Target, a PH domain-containing protein from Myxococcota: MEILMSRTKKTAVLVAERGGEWSEWVEPLRDDVDDIAIVLQRQGESPSELATRVRERVAELQLEGELVAAALVGGDRWDPDTLSARSLMIRAIVSQMVPTGQGRLFLDGGGRAGRGRHAMQALAAVVEDQVGGGIAVLTQSPAVAPMAPARAA

Starting minibinder, 70 residues: MDKGNLKLDAFAIALGMLNDPEIFAMGLEELSEILYKELEVRFPESIEKVKDKKEILEIISKAIEKVKGL

Structure prediction before any mutation:
Amino acid sequence: MEILMSRTKKTAVLVAERGGEWSEWVEPLRDDVDDIAIVLQRQGESPSELATRVRERVAELQLEGELVAAALVGGDRWDPDTLSARSLMIRAIVSQMVPTGQGRLFLDGGGRAGRGRHAMQALAAVVEDQVGGGIAVLTQSPAVAPMAPARAA
Amino acid sequence: MDKGNLKLDAFAIALGMLNDPEIFAMGLEELSEILYKELEVRFPESIEKVKDKKEILEIISKAIEKVKGL
């Protein structure tokens, strides 16, 4: 019979908007955590409906353990509804991670167009300023591979 | 701490709004009024936390200027 370890369960959440290339994030996020939650925008689901499901899922994870890693994989849409929903989703995730002081949040807007990368970098800078160094806020660069697992090239 | 979400909320809406060239071409005063209304509708709790309209408008103006500079 295995001895149950007396430690806080570590979790990760992967959120993907429609059109976002999310599957390559699964292995990097699963590493070093006990459980990963994957929340994919459904066909016909509005950005605000997705944000609601993300908030609910993150609340469930809080009851199970410590959220230590998250990725938000953007699609190709950048309209105000989509961006407002991203703000809501980032907020839900960040509120769980900042108290730990150890979390990593990845904001991936790396589509084919460089505009999405620059805008996501700017958004990440705003989030990083808001959290005041409580967690790491990271983006992907086409010129630099992620540390442990490579993002699809 | 009490203002943390408003900066993010304003920047996110500005990114989405200013993607439209007709809106991008508007003057700062008109854009600020539009963004204030959008914040009241989408993020009323963020507006209420700051309370000071002058400070809210300052955050809005900075968000618009930053997005236009991208």
């Amino acid at each position: 019979m295995e001895i149950l370890m007396s430690r806080t369960k570590k979790t990760a959440v992967l959120v993907a908007e429609r059109g976002g290339e999310w599957s390559e994030w699964v292995e990097p996020l699963r590493d070093d955590v006990d459980d990963i939650a994957i929340v994919l925008q459904r066909q016909g689901e509005s950005p605000s409906e997705l944000a609601t499901r993300v908030r609910e899922r993150v609340a469930e994870l809080q009851l199970e353990g410590e959220l230590v890693a998250a990725a938000l994989v953007g699609g190709d849409r950048w309209d105000p509804d989509t961006l407002s929903a991203r703000s809501l989703m980032i907020r839900a995730i960040v509120s769980q991670m900042v108290p730990t002081g150890q979390g990593r949040l990845f904001l991936d807007g790396g589509g084919r167009a460089g505009r999405g990368r620059h805008a996501m970098q700017a958004l990440a800078a705003v989030v990083e300023d808001q959290v005041g160094g409580g967690i790491a806020v990271l983006t992907q660069s086409p010129a630099v591979a992620p540390m442990a697992p490579a993002r699809a090239a | 701490m009490d203002k943390g979400n408003l900066k993010l909320d304003a920047f996110a809406i500005a990114l989405g709004m200013l993607n439209d060239p007709e809106i991008f071409a508007m003057g700062l005063e008109e854009l600020s009024e539009i963004l204030y209304k959008e914040l009241e509708v989408r993020f009323p709790e963020s507006i209420e936390k700051v309370k000071d309209k002058k400070e809210i408008l300052e955050i809005i103006s900075k968000a618009i200027e930053k997005v236009k500079g991208l």

The site was a mostly helical surface of the target, spanning Trp78 to Arg91 and Arg115 to Gln130. Below, residues numbered 78 and up are the target's, and the rest are the binder's. The binder's helix 1 lay across the site, with further contacts from Arg42, Phe43, Glu45 and Leu70. All structures and effects on binding came from computation, so they are plausible estimates and were never measured.

## Step 1: F43W

Given F43W, the variant was expected to fall far short of the baseline, initially the starting design, in binding the target. Loop residue Phe43 had rested against target Ser84, Leu88 and Arg91. Tryptophan reached Ser87 but left Arg91, and binder Glu45 lost its salt bridge to that arginine. The larger ring may have fitted poorly.

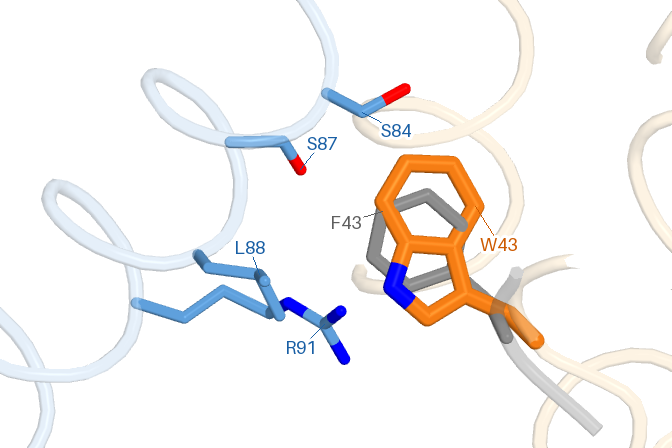
F43W beside Ser84, Ser87, Leu88 and Arg91, with the old side chain gray, the new one orange and target residues blue. The close-ups each come from a single predicted structure, whose polar contacts are dashed; the description keeps to bonds found in a majority of the models.

## Step 2: L70F

For the L70F variant, predicted binding strength shrank sharply. The C-terminal leucine had touched target Ala122, and phenylalanine kept that contact while adding His118. These contacts did not explain the drop.

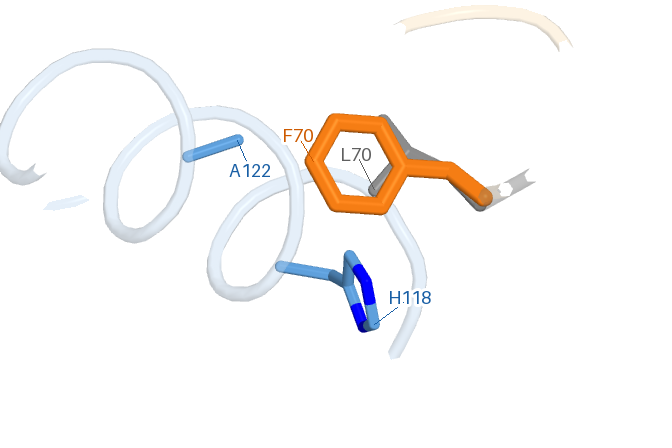
L70F with target His118 and Ala122.

## Step 3: L8H

With L8H, the binder's modelled hold loosened greatly. Leu8, in helix 1, had sat among target Ser87, Ile90, Val126 and Val127. Histidine gained a hydrogen bond to Gln130 but lost Val126, and binder Phe43 and Glu45 lost touch with Arg91. A polar ring probably suited this largely hydrophobic patch poorly.

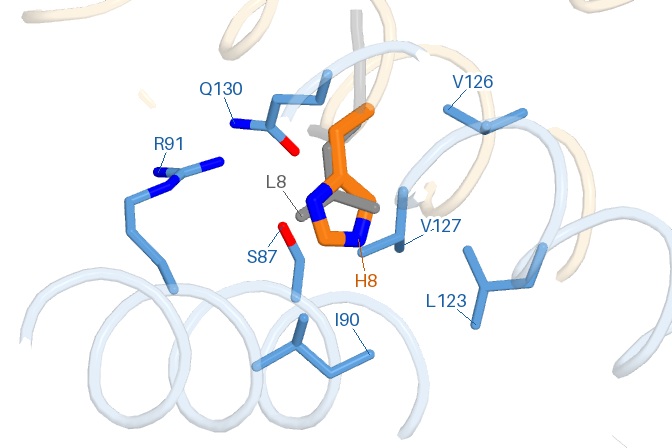
L8H near target Ile90, Val126, Val127 and Gln130.

## Step 4: R42Y

R42Y severely weakened predicted binding. Arg42, in helix 3, had lain against target Pro80 and formed a salt bridge with Asp81. Tyrosine touched both, plus Ser84, but offered Asp81 a neutral hydrogen bond, which likely could not replace the charge pairing. The Glu45 bridge to Arg91 also disappeared.

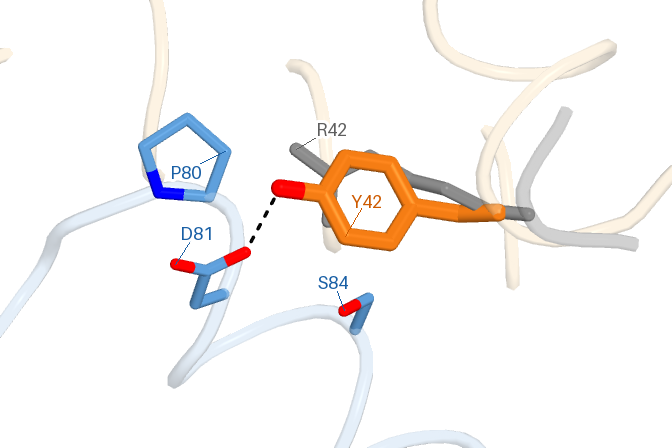
R42Y with target Pro80, Asp81 and Ser84.

## Step 5: L8A

According to the prediction, L8A made the binder worse at holding the target. Alanine gave up the leucine's packing against Ser87, Ile90, Val126 and Val127, leaving a backbone hydrogen bond to Gln130. New contacts elsewhere, including binder Asn19 with Trp78, did not compensate. Like histidine, alanine apparently could not supply the nonpolar bulk this patch needed.

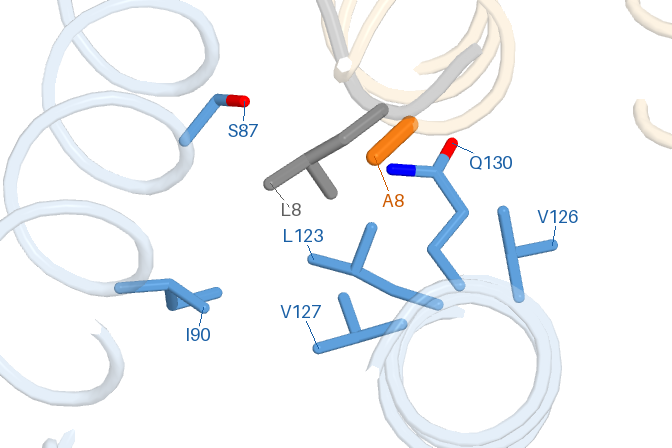
L8A near target Ser87, Ile90, Val126, Val127 and Gln130.

## Step 6: F11T

Given F11T, the variant was expected to surpass the baseline in binding, and it became the new baseline. Threonine, in helix 1, touched target Ala122, Leu123 and Val126 just as phenylalanine had. Binder Leu15 gained Leu123, Met1 gained Gln130 and Met17 gained Pro80, so the smaller side chain may have let the helix settle better. Phe43 and Glu45 lost Arg91 here too, suggesting that those contacts were dispensable.

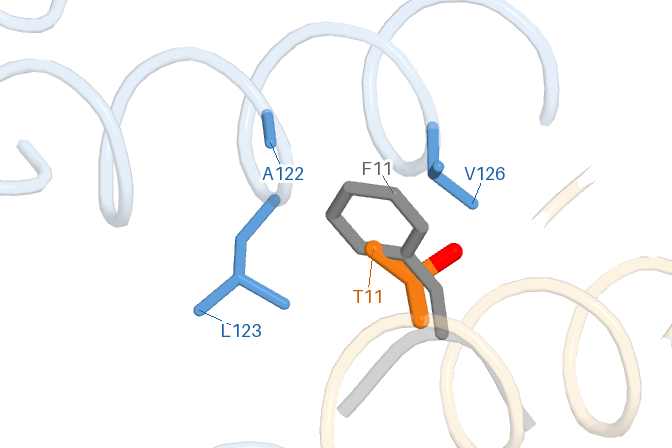
F11T with target Ala122, Leu123 and Val126.

## Step 7: L70A

For the L70A variant, computed binding strength declined. Leu70 now only grazed target His118 and Ala122, and alanine made no lasting contact. With phenylalanine also disfavored earlier, a medium-sized side chain seemed to suit this terminus, though such faint contacts explained little.

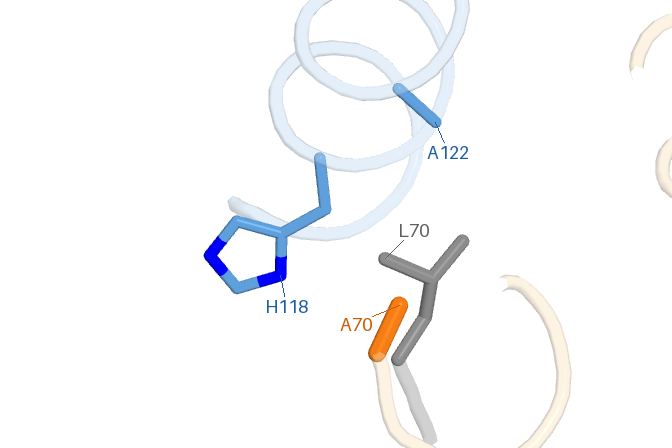
L70A with target His118 and Ala122.

## Step 8: I13W

With I13W, the predicted hold on the target became much looser. Ile13, in helix 1, had only brushed target Ser84, whereas tryptophan lay against both Ser84 and Pro80. Binder Arg42 lost Pro80 and Met1 lost Gln130, although Leu15 gained Ala122. The bulky ring may have crowded Arg42 out of position.

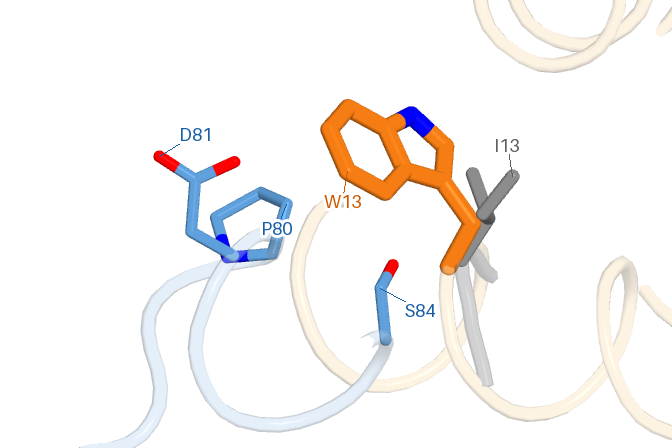
I13W with target Pro80, Asp81 and Ser84.

## Step 9: L8A and L15R

L8A and L15R together greatly weakened predicted binding, and the variant could not be placed reliably on the target. In the baseline, helix 1 had set Leu8 against Ser87, Ile90 and Val126, and Leu15 against Leu83, Ala119 and Leu123. Shrinking one leucine and charging the other probably undermined both hydrophobic anchors. L8A had been unfavorable on an earlier baseline, but the arginine's share was not isolated.

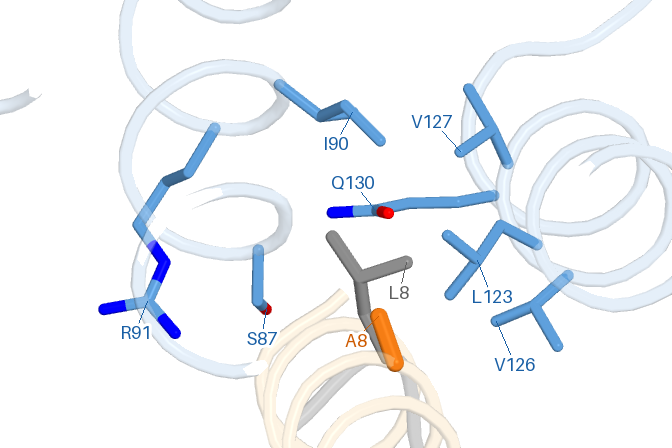
L8A near target Ile90, Val126 and Val127, with the variant laid onto the earlier design's pose.

## Step 10: S46E

According to the prediction, S46E made the binder better at holding the target, and it was carried forward. Ser46, in helix 4, had hardly reached target Arg91. The longer, negatively charged glutamate lay against it and formed a salt bridge, plausibly filling the role Glu45 once had. Binder Arg42 also gained packing against Asp81.

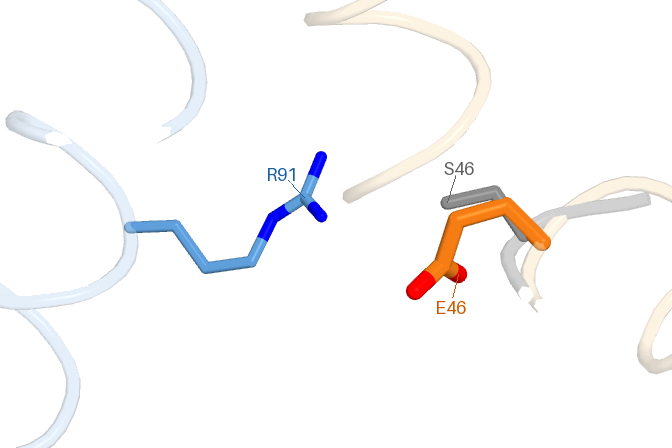
S46E with target Arg91.

## Step 11: K66R

Given K66R, the variant was expected to roughly equal the baseline in binding. Lys66, in helix 5, had skimmed target Ala122 and Val126, while arginine settled against Val126. Exchanging one long, positive side chain for another at this edge seemed to matter little, and the lysine stayed.

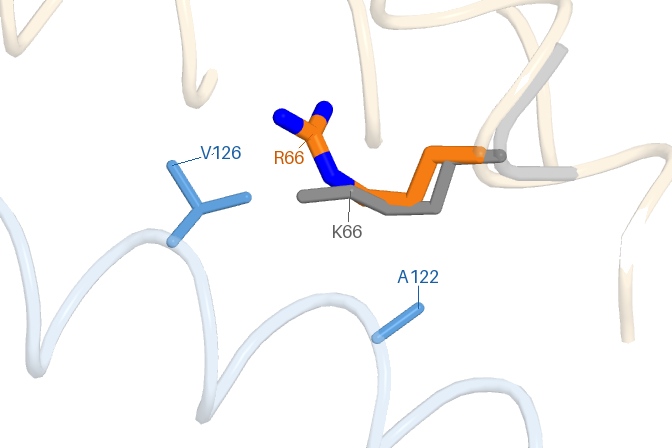
K66R with target Ala122 and Val126.

## Step 12: L31A

For the L31A variant, predicted binding strength persisted at about the same level. Neither leucine nor alanine at this helix 3 position made sustained contact with the target. Binder Asn19 gained a hydrogen bond to the Trp78 backbone without evident benefit, and the baseline was retained.

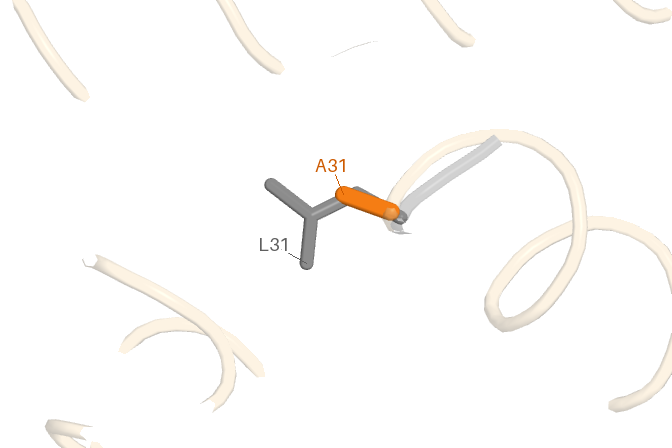
L31A, with no target residue close enough to be drawn.

## Step 13: G16A and L31A

With G16A and L31A, the modelled hold tightened, and both mutations entered the baseline. Gly16, in helix 1, had only grazed target Trp78, Asp79, Pro80 and Leu83. Alanine nestled against Pro80 and Leu83, and neighboring Leu15 gained Trp78, while Ala31 stayed off the interface. Since L31A alone had changed little, G16A probably drove the gain. Its methyl group may have filled a small gap, and alanine also favors a helix more than glycine does.

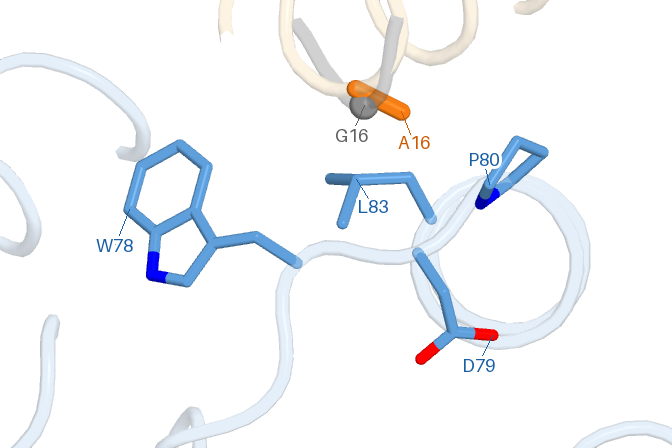
G16A with target Trp78, Asp79, Pro80 and Leu83.

## Step 14: F43V

F43V weakened predicted binding. The loop's phenylalanine had covered target Ser84 and Leu88, whereas valine made only glancing contact with Leu88 and Arg91. Binder Leu8 gained Arg91, but Leu15 lost Trp78 and Asn19 lost a hydrogen bond to Arg115. Valine was presumably too short for this spot, much as tryptophan had seemed too large.

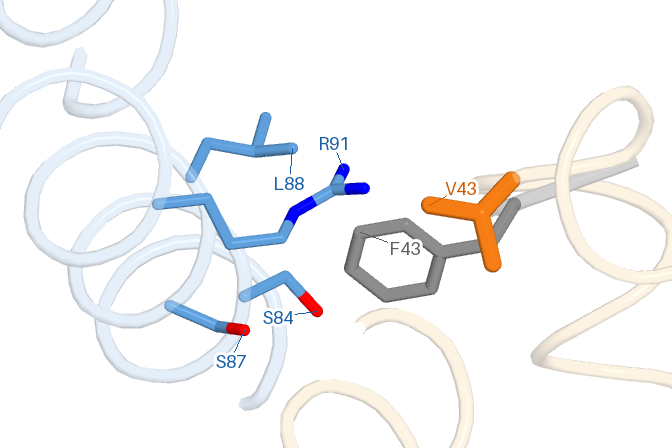
F43V with target Ser84, Ser87, Leu88 and Arg91.

## Step 15: T11S

According to the prediction, T11S left the binder less able to hold the target. Thr11 had fitted against target Ala122, Leu123 and Val126. Serine, lacking its methyl group, only brushed the latter two, and Leu15 lost Trp78. Position 11 thus seemed to favor a side chain smaller than phenylalanine that still offered some nonpolar surface.

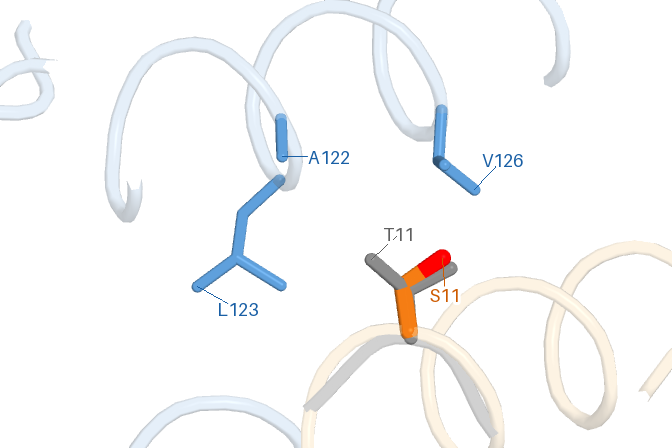
T11S with target Ala122, Leu123 and Val126.

## Step 16: A16T and F43Y

Given A16T and F43Y, the variant was expected to bind far less well than the baseline. Thr16 kept alanine's contacts with target Pro80 and Leu83. Tyr43 kept Ser84 and Leu88 and added hydrogen bonds to Ser87 and the Ser84 backbone. However, binder Ala12 and Leu15 both lost Leu83. Either enlargement might have nudged helix 1 away, and their effects could not be separated.

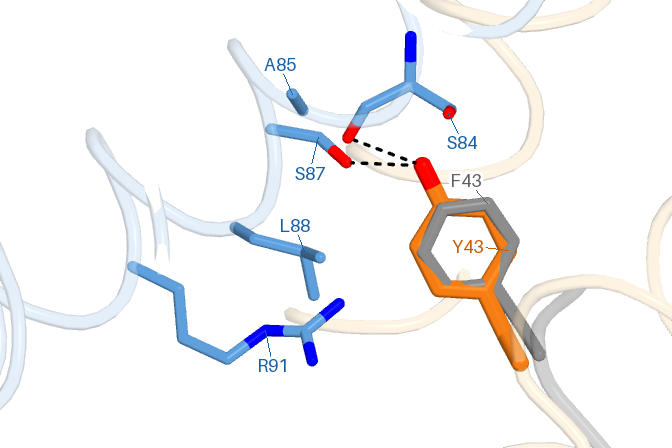
F43Y near target Ser84, Ser87, Leu88 and Arg91.

## The final design

The best design came from step 13 and carried F11T, G16A, L31A and S46E. It had a confidently modelled interface and was predicted to bind far better than the start.

Final sequence: MDKGNLKLDATAIALAMLNDPEIFAMGLEEASEILYKELEVRFPEEIEKVKDKKEILEIISKAIEKVKGL

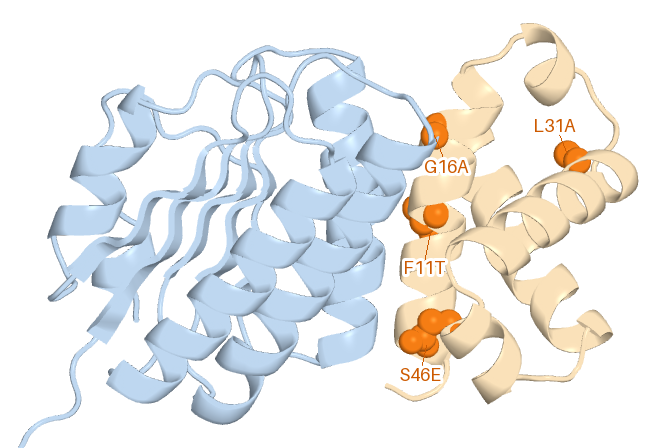
The final complex, with the target pale blue, the binder pale orange and side chains that differ from the start as orange spheres.

## What the target wants

The predictions favored a closely fitted, largely nonpolar face on helix 1. Leu8 covered the target's Ile90, Leu123, Val126 and Val127, and Leu15 covered Trp78, Leu83, Ala119 and Leu123. Compact side chains suited the positions nearby: threonine at 11 against Ala122, Leu123 and Val126, and alanine at 12 and 16 against Leu83. Outside that helix, phenylalanine did best at 43, over Ser84 and Leu88, and leucine at 70, beside His118.

Around this core, the predictions favored complementary charges, with Arg42 facing target Asp81 and Glu46 facing Arg91. Asp9 also paired with Arg91 and Asn19 hydrogen-bonded to Arg115, though neither binder residue was varied. Positions 31 and 66 tolerated the mutations tried.

The predictions argued against larger aromatics at 13, 43 and 70, trimming the side chains at 8, 43 and 70, serine at 11, a polar ring at 8, and removing the charge at 42. Extra contacts or hydrogen bonds often accompanied weaker predicted binding, so they appeared worth seeking only where the existing packing and charge pairing could be preserved.